Q: The target is a helix-turn-helix DNA binding domain protein: MHLPGTPGPTLIDIYSALTLEERDALVPHLIGDTSADWLASILRIHGHDVSATTIRTYRRSLRQEGGSSERAA

The starting binder is this nanobody: QWQLVESGGGLVQAGGSLRLSCTASGFTISDYIMGWYRQTAGNEREWVAFITSEGNTRYADSVKGRFTISRDNAKNTVYLQMNSLKPEDTAVYYCAATRRDSLRISWGQGTPVTVSS

A model of the two together, with the target as the first chain:
């Protein structure tokens, strides 16, 4: 698993269902500042139902694991 | 036909700098998330940096503060400025393009970077 941090079950399931190429494409969308609403719609276009709240919760967890105020990147 | 072509890789001593370039032909990068990934022998490919169509950037923790990604839509080119290079940065670096409404990714051929101690 090359998703950073501690992804929840929805994101784990989506990541696991993707091809290696799609996984590589997902990571910049997911850990970046792409709108959570926009990213949920991109994933939905590709058949993966996920809420923007799920994405925002994951991003929040990345900040906390990375030593609070420090930014991922 | 369209493609991504990297340049700028090579051999450099630790502490040195390299600038990678990736020029797209056959399509325009303005609607794409552009990125750099790298792969070492025996490991999965990992993302290094990306820049969205709106210009927002993200970096892997291992390169933050040392690498800078930028894009020049007029030249259809994305760059990776790599400073303070370490032997662990040794890898084949791939330019990648992902359309902002897609999970499909297009790759360049890769450009090898070797950082010697």
């Amino acid at each position: 698993m090359h998703l950073p941090g501690t992804p929840g079950p929805t994101l784990i399931d989506i990541y696991s269902a993707l091809t290696l190429e799609e996984r590589d494409a997902l990571v910049p969308h997911l850990i970046g500042d792409t709108s959570a609403d926009w990213l949920a719609s991109i994933l939905r276009i590709h058949g993966h139902d996920v809420s923007a709240t799920t994405i925002r919760t994951y991003r929040r967890s990345l900040r906390q694991e990375g030593g609070s105020s420090e930014r991922a990147a | 036909q369209w493609q991504l072509v990297e340049s700028g890789g090579g051999l450099v001593q630790a502490g040195g700098s390299l600038r990678l370039s990736c020029t797209a032909s056959g399509f325009t990068i303005s609607d794409y998330i552009m990125g750099w990934y790298r792969q070492t022998a025996g490991n999965e490919r990992e993302w290094v940096a990306f820049i969205t169509s709106e210009g927002n950037t993200r970096y892997a923790d291992s390169v933050k503060g040392r690498f800078t990604i930028s894009r020049d839509n007029a030249k259809n080119t994305v760059y990776l400025q790599m400073n303070s290079l370490k032997p662990e940065d040794t890898a084949v670096y791939y330019c990648a393009a992902t359309r902002r409404d897609s999970l499909r990714i297009s790759w360049g051929q890769g450009t090898p970077v070797t950082v010697s101690s």

A: All structures and binding outcomes here are computer predictions, not measurements.

Q: What does Thr98Leu, in the binder's CDR3, do?

A: It is predicted to bind better, and is carried forward. Thr98 rests against only the target's His29, whereas leucine also reaches Ala25 and Pro28, probably because a larger nonpolar side chain covers this helical surface more fully. Elsewhere, binder Thr52 gains a hydrogen bond to target Asp33.

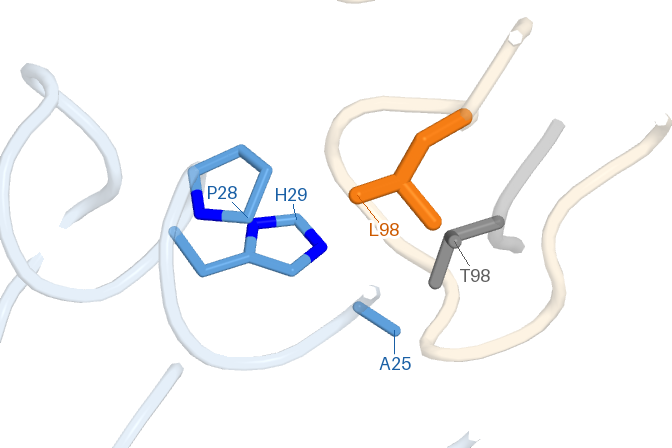
Thr98Leu beside target Ala25, Pro28 and His29, with the old side chain gray, the new one orange and the target's residues blue. Each close-up shows one of several predicted models, with close polar atoms joined by dashes; the text follows the consensus of the predictions, so the two can differ.

Q: What about Glu54His/Arg58Leu/Ser102Ala, across CDR2 and CDR3?

A: That variant is predicted to bind far worse. Beforehand, Glu54 grazes target Asp33, Arg58 lies against target Ile31 and hydrogen-bonds to its backbone, and the backbone of Ser102 bonds to target His29. Leucine's side chain cannot replace arginine's hydrogen bond, but the variant has no reliable placement on the target, and no single change can be blamed.

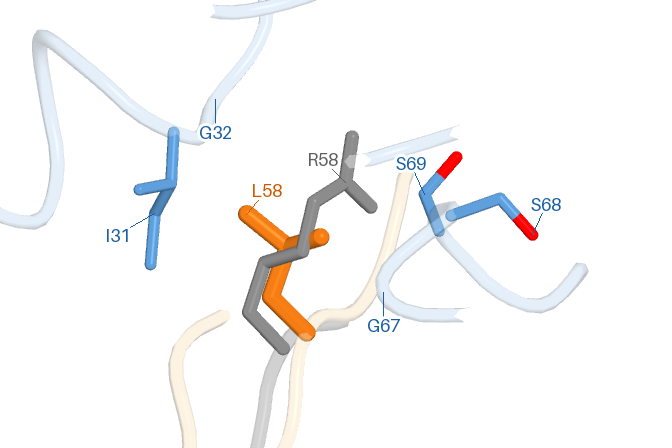
Arg58Leu with target Ile31, Gly32, Gly67, Ser68 and Ser69.

Q: And Ile33Tyr, in CDR1?

A: Predicted binding is far worse than with Thr98Leu alone. Tyrosine keeps isoleucine's contact with target Pro28 and adds hydrogen bonding to target Thr34, including its backbone. These contacts look favorable and do not explain the drop.

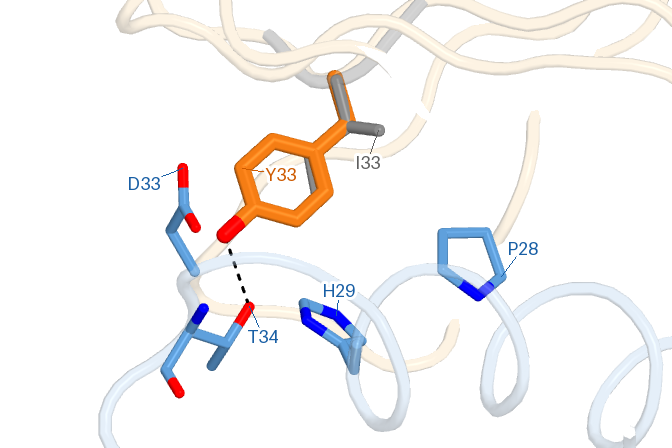
Ile33Tyr with target Pro28, His29, Asp33 and Thr34.

Q: How does Arg100Met fare in CDR3?

A: It is predicted to bind worse, so it is set aside. Arginine only skims the target's His29, Thr34 and Trp38, while methionine settles against His29 and bonds through its backbone to Trp38. Binder Ile33, Leu103 and Ile105 gain contacts too, but binder Ser102 loses its backbone hydrogen bond to target His29. Whether that loss accounts for the result is unclear.

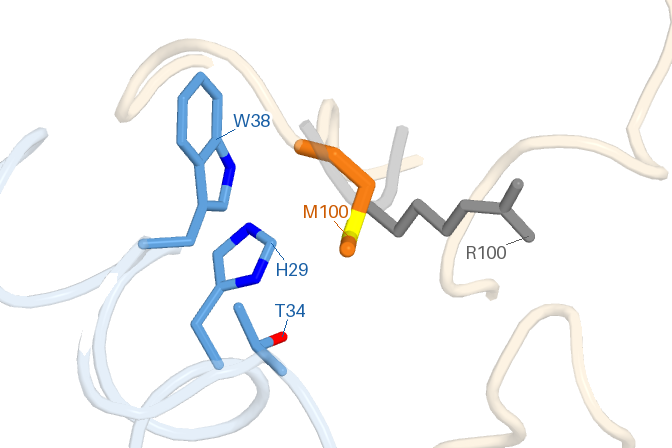
Arg100Met with target His29, Thr34 and Trp38.

Q: What happens with Ile105Val, further along CDR3?

A: The variant is expected to bind worse. Isoleucine spans the target's Asp24 and Ala25, but valine, one carbon smaller, keeps only Ala25. It seems too short to cover this stretch of helix.

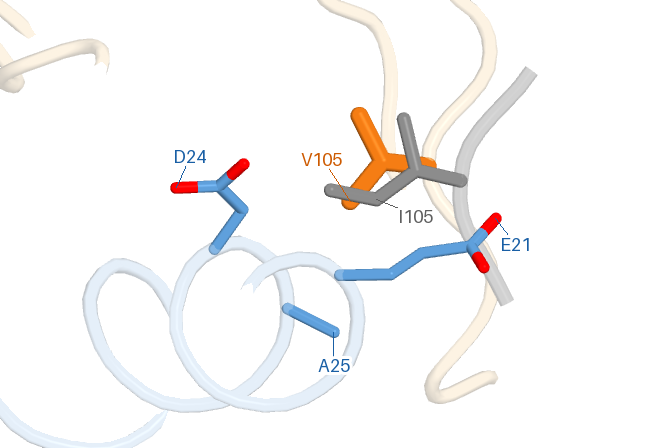
Ile105Val with target Glu21, Asp24 and Ala25.

Q: What about Ile33Tyr/Phe50Leu/Leu103Ala, one change in each CDR?

A: This is predicted to bind worse than the best design so far, which still carries only Thr98Leu. Tyr33 extends beyond target Pro28 to Gly32 and Asp33 and hydrogen-bonds to that loop, while binder Glu44 gains a salt bridge to target Arg23. However, shrinking Phe50 gives up target Val27, and shrinking Leu103 gives up target Ile42. The lost nonpolar contact may outweigh the gains.

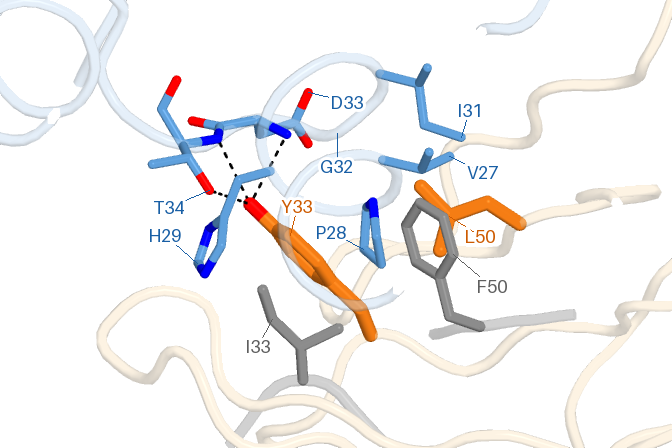
Ile33Tyr/Phe50Leu with target Val27, Pro28, His29 and Ile31 through Thr34.

Q: And Ile33Tyr/Arg58Tyr/Arg100Met, also spread over the three CDRs?

A: That combination is predicted to bind far better, and all three changes join Thr98Leu. The binder shifts on the target. Where Arg100 made only glancing contact, Met100 now nestles among target Leu26, His29, Trp38, Leu39 and Leu43, a largely hydrophobic patch that should suit a flexible, uncharged side chain. Tyr33 lies against target Pro28, His29 and Gly32 and hydrogen-bonds to Asp33 and Thr34. Tyr58 gives up arginine's hydrogen bond and rests on target Ile31 and Gly32.

The binder's backbone also gains hydrogen bonds, from Asp101 to target His46 and from Ile105 to target Glu21, although its Trp47 and Leu98 lose some contact. Ile33Tyr and Arg100Met each hurt alone, so the changes appear to depend on one another, perhaps through the shift. None can take the credit by itself.

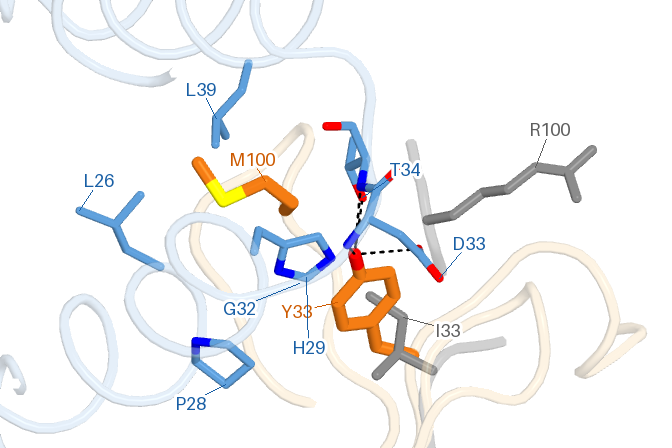
Ile33Tyr/Arg100Met with target Leu26, Pro28, His29, Gly32, Asp33, Thr34 and Leu39.

Q: On that design, what does Ile105Phe do?

A: It makes predicted binding far worse. Phenylalanine keeps the backbone hydrogen bond to target Glu21 and the contacts with Asp24 and Ala25, but no longer rests against Glu21. Binder Met100 loses target Leu43, while binder Arg45 gains a salt bridge to target Asp24. The bulky ring may unsettle CDR3, though such modest differences hardly explain so large a drop.

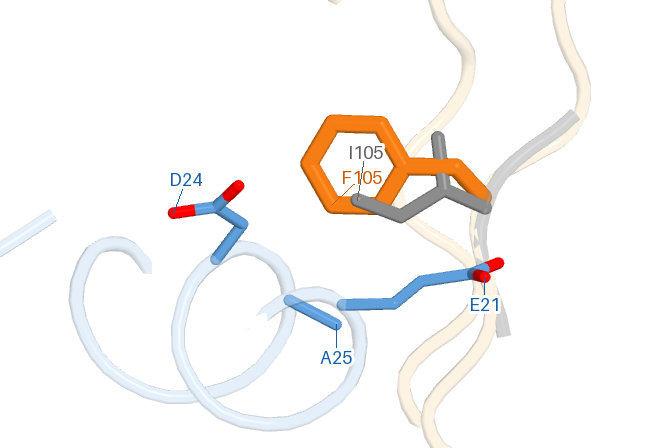
Ile105Phe with target Glu21, Asp24 and Ala25.

Q: How about Thr52Ile/Glu54Phe/Tyr58Ala, all in CDR2?

A: The variant is predicted to bind far worse, and its position on the target is uncertain. In the best design so far, Thr52 and Glu54 touch target Asp33, with Thr52 hydrogen-bonding to it, and Tyr58 covers target Ile31 and Gly32. Surrounding a charged aspartate with nonpolar groups could be costly, as could removing the tyrosine ring.

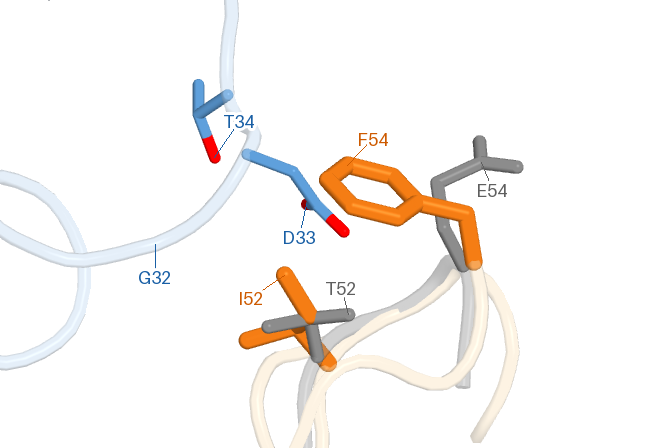
Thr52Ile/Glu54Phe overlaid on the earlier design's pose, with target Gly32, Asp33 and Thr34.

Q: What comes of Asp101Glu, in CDR3?

A: It is predicted to bind better and becomes the best design so far. Either residue hydrogen-bonds to target His46 through its backbone. Glutamate carries the same charge on a longer side chain, but the contacts reveal no reason for the gain.

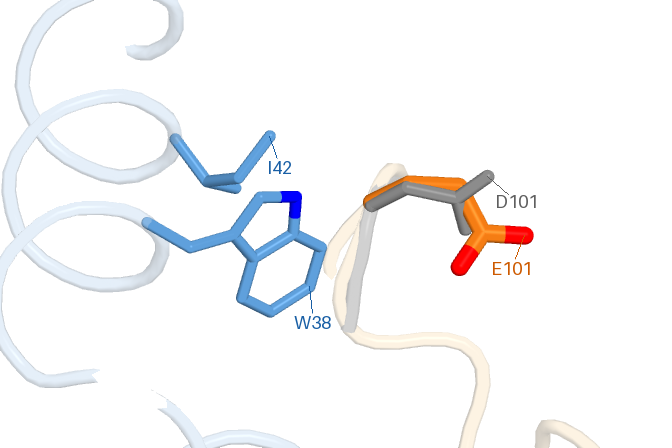
Asp101Glu with target Trp38 and Ile42.

Q: And Ile105Lys?

A: Binding is predicted to be worse. Lysine forms a salt bridge with target Asp24, but loses isoleucine's contacts with Glu21 and Ala25, including the backbone hydrogen bond. Binder Tyr37 also loses its bond to the backbone of target Asp24, and binder Leu98 parts from target His29. The charge pair apparently does not make up for the poorer fit.

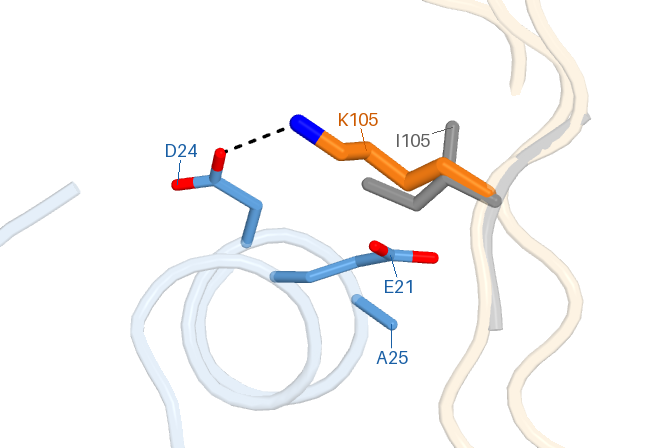
Ile105Lys with target Glu21, Asp24 and Ala25.

Q: What about Tyr58Arg/Leu103Pro/Ile105Leu?

A: This one is predicted to bind far worse, with no dependable model of the complex. The changes replace Tyr58 on target Gly32, Leu103 on target Glu22 and His46, and Ile105 on target Glu21, Asp24 and Ala25. Proline restricts the backbone and leucine branches differently from isoleucine, so CDR3 may be reshaped, but that cannot be separated from restoring Arg58.

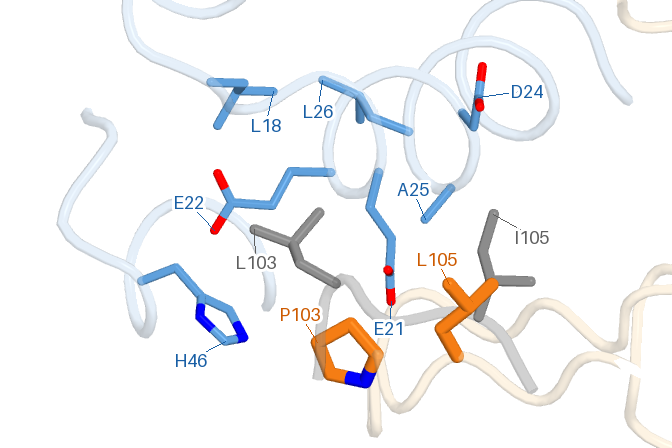
Leu103Pro/Ile105Leu overlaid on the earlier design's pose, with target residues including Glu21, Glu22, Asp24, Ala25 and His46.

Q: How does Ser102Asn fare in CDR3?

A: It is predicted to bind about the same, so serine stays. Both residues only brush target His46, which suggests that the larger amide has little to engage.

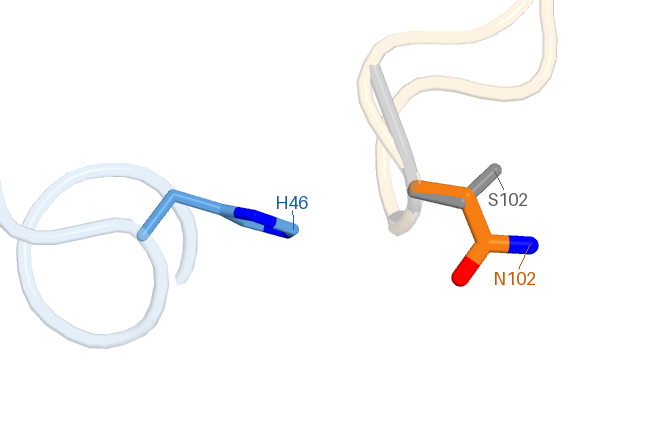
Ser102Asn with target His46.

Q: And Ser102Ala, at the same position?

A: Predicted binding is essentially unchanged, and serine is again retained. Alanine has the same faint contact with target His46, and binder Met100 picks up target Ile42 without evident benefit. The serine hydroxyl seems dispensable here.

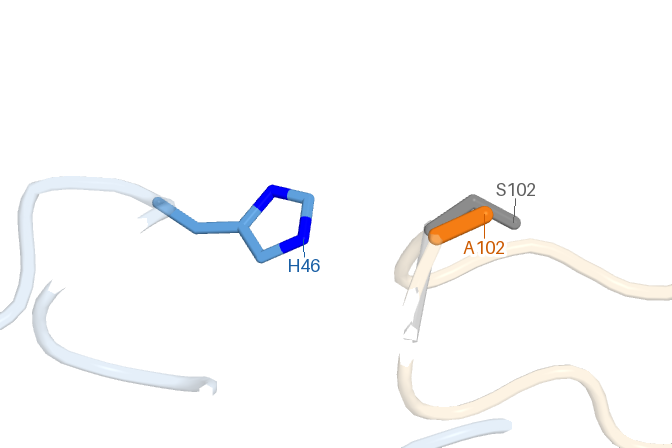
Ser102Ala with target His46.

Q: What does Thr52Asn/Tyr58Trp/Arg104Tyr do, across CDR2 and CDR3?

A: It is expected to bind far worse, and its new contacts cannot be assigned with confidence. Before the changes, Thr52 hydrogen-bonds to target Asp33, Tyr58 sits on target Gly32, and Arg104 just grazes target Glu21 and Ala25. Larger residues in CDR2 might crowd the target's loop, though the change at 104 could also contribute.

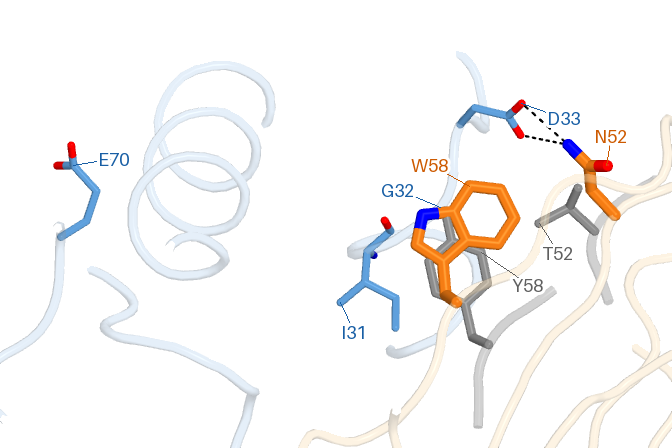
Thr52Asn/Tyr58Trp with target Ile31, Gly32, Asp33 and Glu70.

Q: And Tyr33Val/Leu98Trp/Met100His, in CDR1 and CDR3?

A: The variant is predicted to bind far worse, and no convincing bound arrangement emerges. Valine lacks the hydroxyl that Tyr33 offers target Asp33 and Thr34. Tryptophan is much bulkier than the leucine on target Pro28 and His29, and histidine is more polar than the methionine in the hydrophobic patch. Any of these could be responsible.

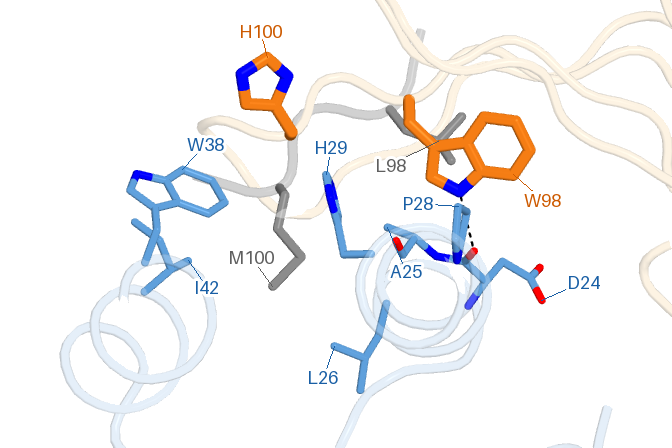
Leu98Trp/Met100His with target residues including Leu26, Pro28, His29, Trp38 and Ile42.

Q: Which design is best overall?

A: The one carrying Ile33Tyr/Arg58Tyr/Thr98Leu/Arg100Met/Asp101Glu. It is predicted to bind far better than the starting nanobody, with a confidently modelled interface.

Its sequence is: QWQLVESGGGLVQAGGSLRLSCTASGFTISDYYMGWYRQTAGNEREWVAFITSEGNTYYADSVKGRFTISRDNAKNTVYLQMNSLKPEDTAVYYCAALRMESLRISWGQGTPVTVSS

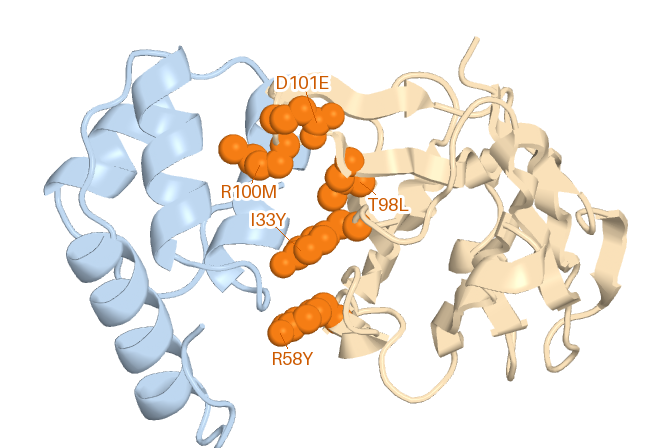
The final complex, with the target pale blue, the binder pale orange and the side chains that differ from the start as orange spheres.

Q: What does this target want from a binder?

A: The predictions favor nonpolar CDR3 side chains of the right size against its helices: leucine at 98 on target Pro28 and His29, methionine at 100 in the patch around target Leu26, Trp38, Leu39 and Leu43, and isoleucine at 105 across target Glu21, Asp24 and Ala25. For the target's loop from Gly32 to Thr34, they favor rings and hydrogen-bonding groups, supplied by binder Tyr33, Thr52, Asn56 and Tyr58. Binder Tyr37 and Phe50 add support at target Asp24, Pro28 and Ile31.

In the binder, Tyr33, Tyr58 and Met100 are favored as a set, glutamate is preferred to aspartate at 101, and position 102 accepts serine, asparagine or alanine. The predictions argue against introducing Tyr33 or Met100 alone, against valine, phenylalanine or lysine at 105, and against replacing several of the final design's contact residues at once.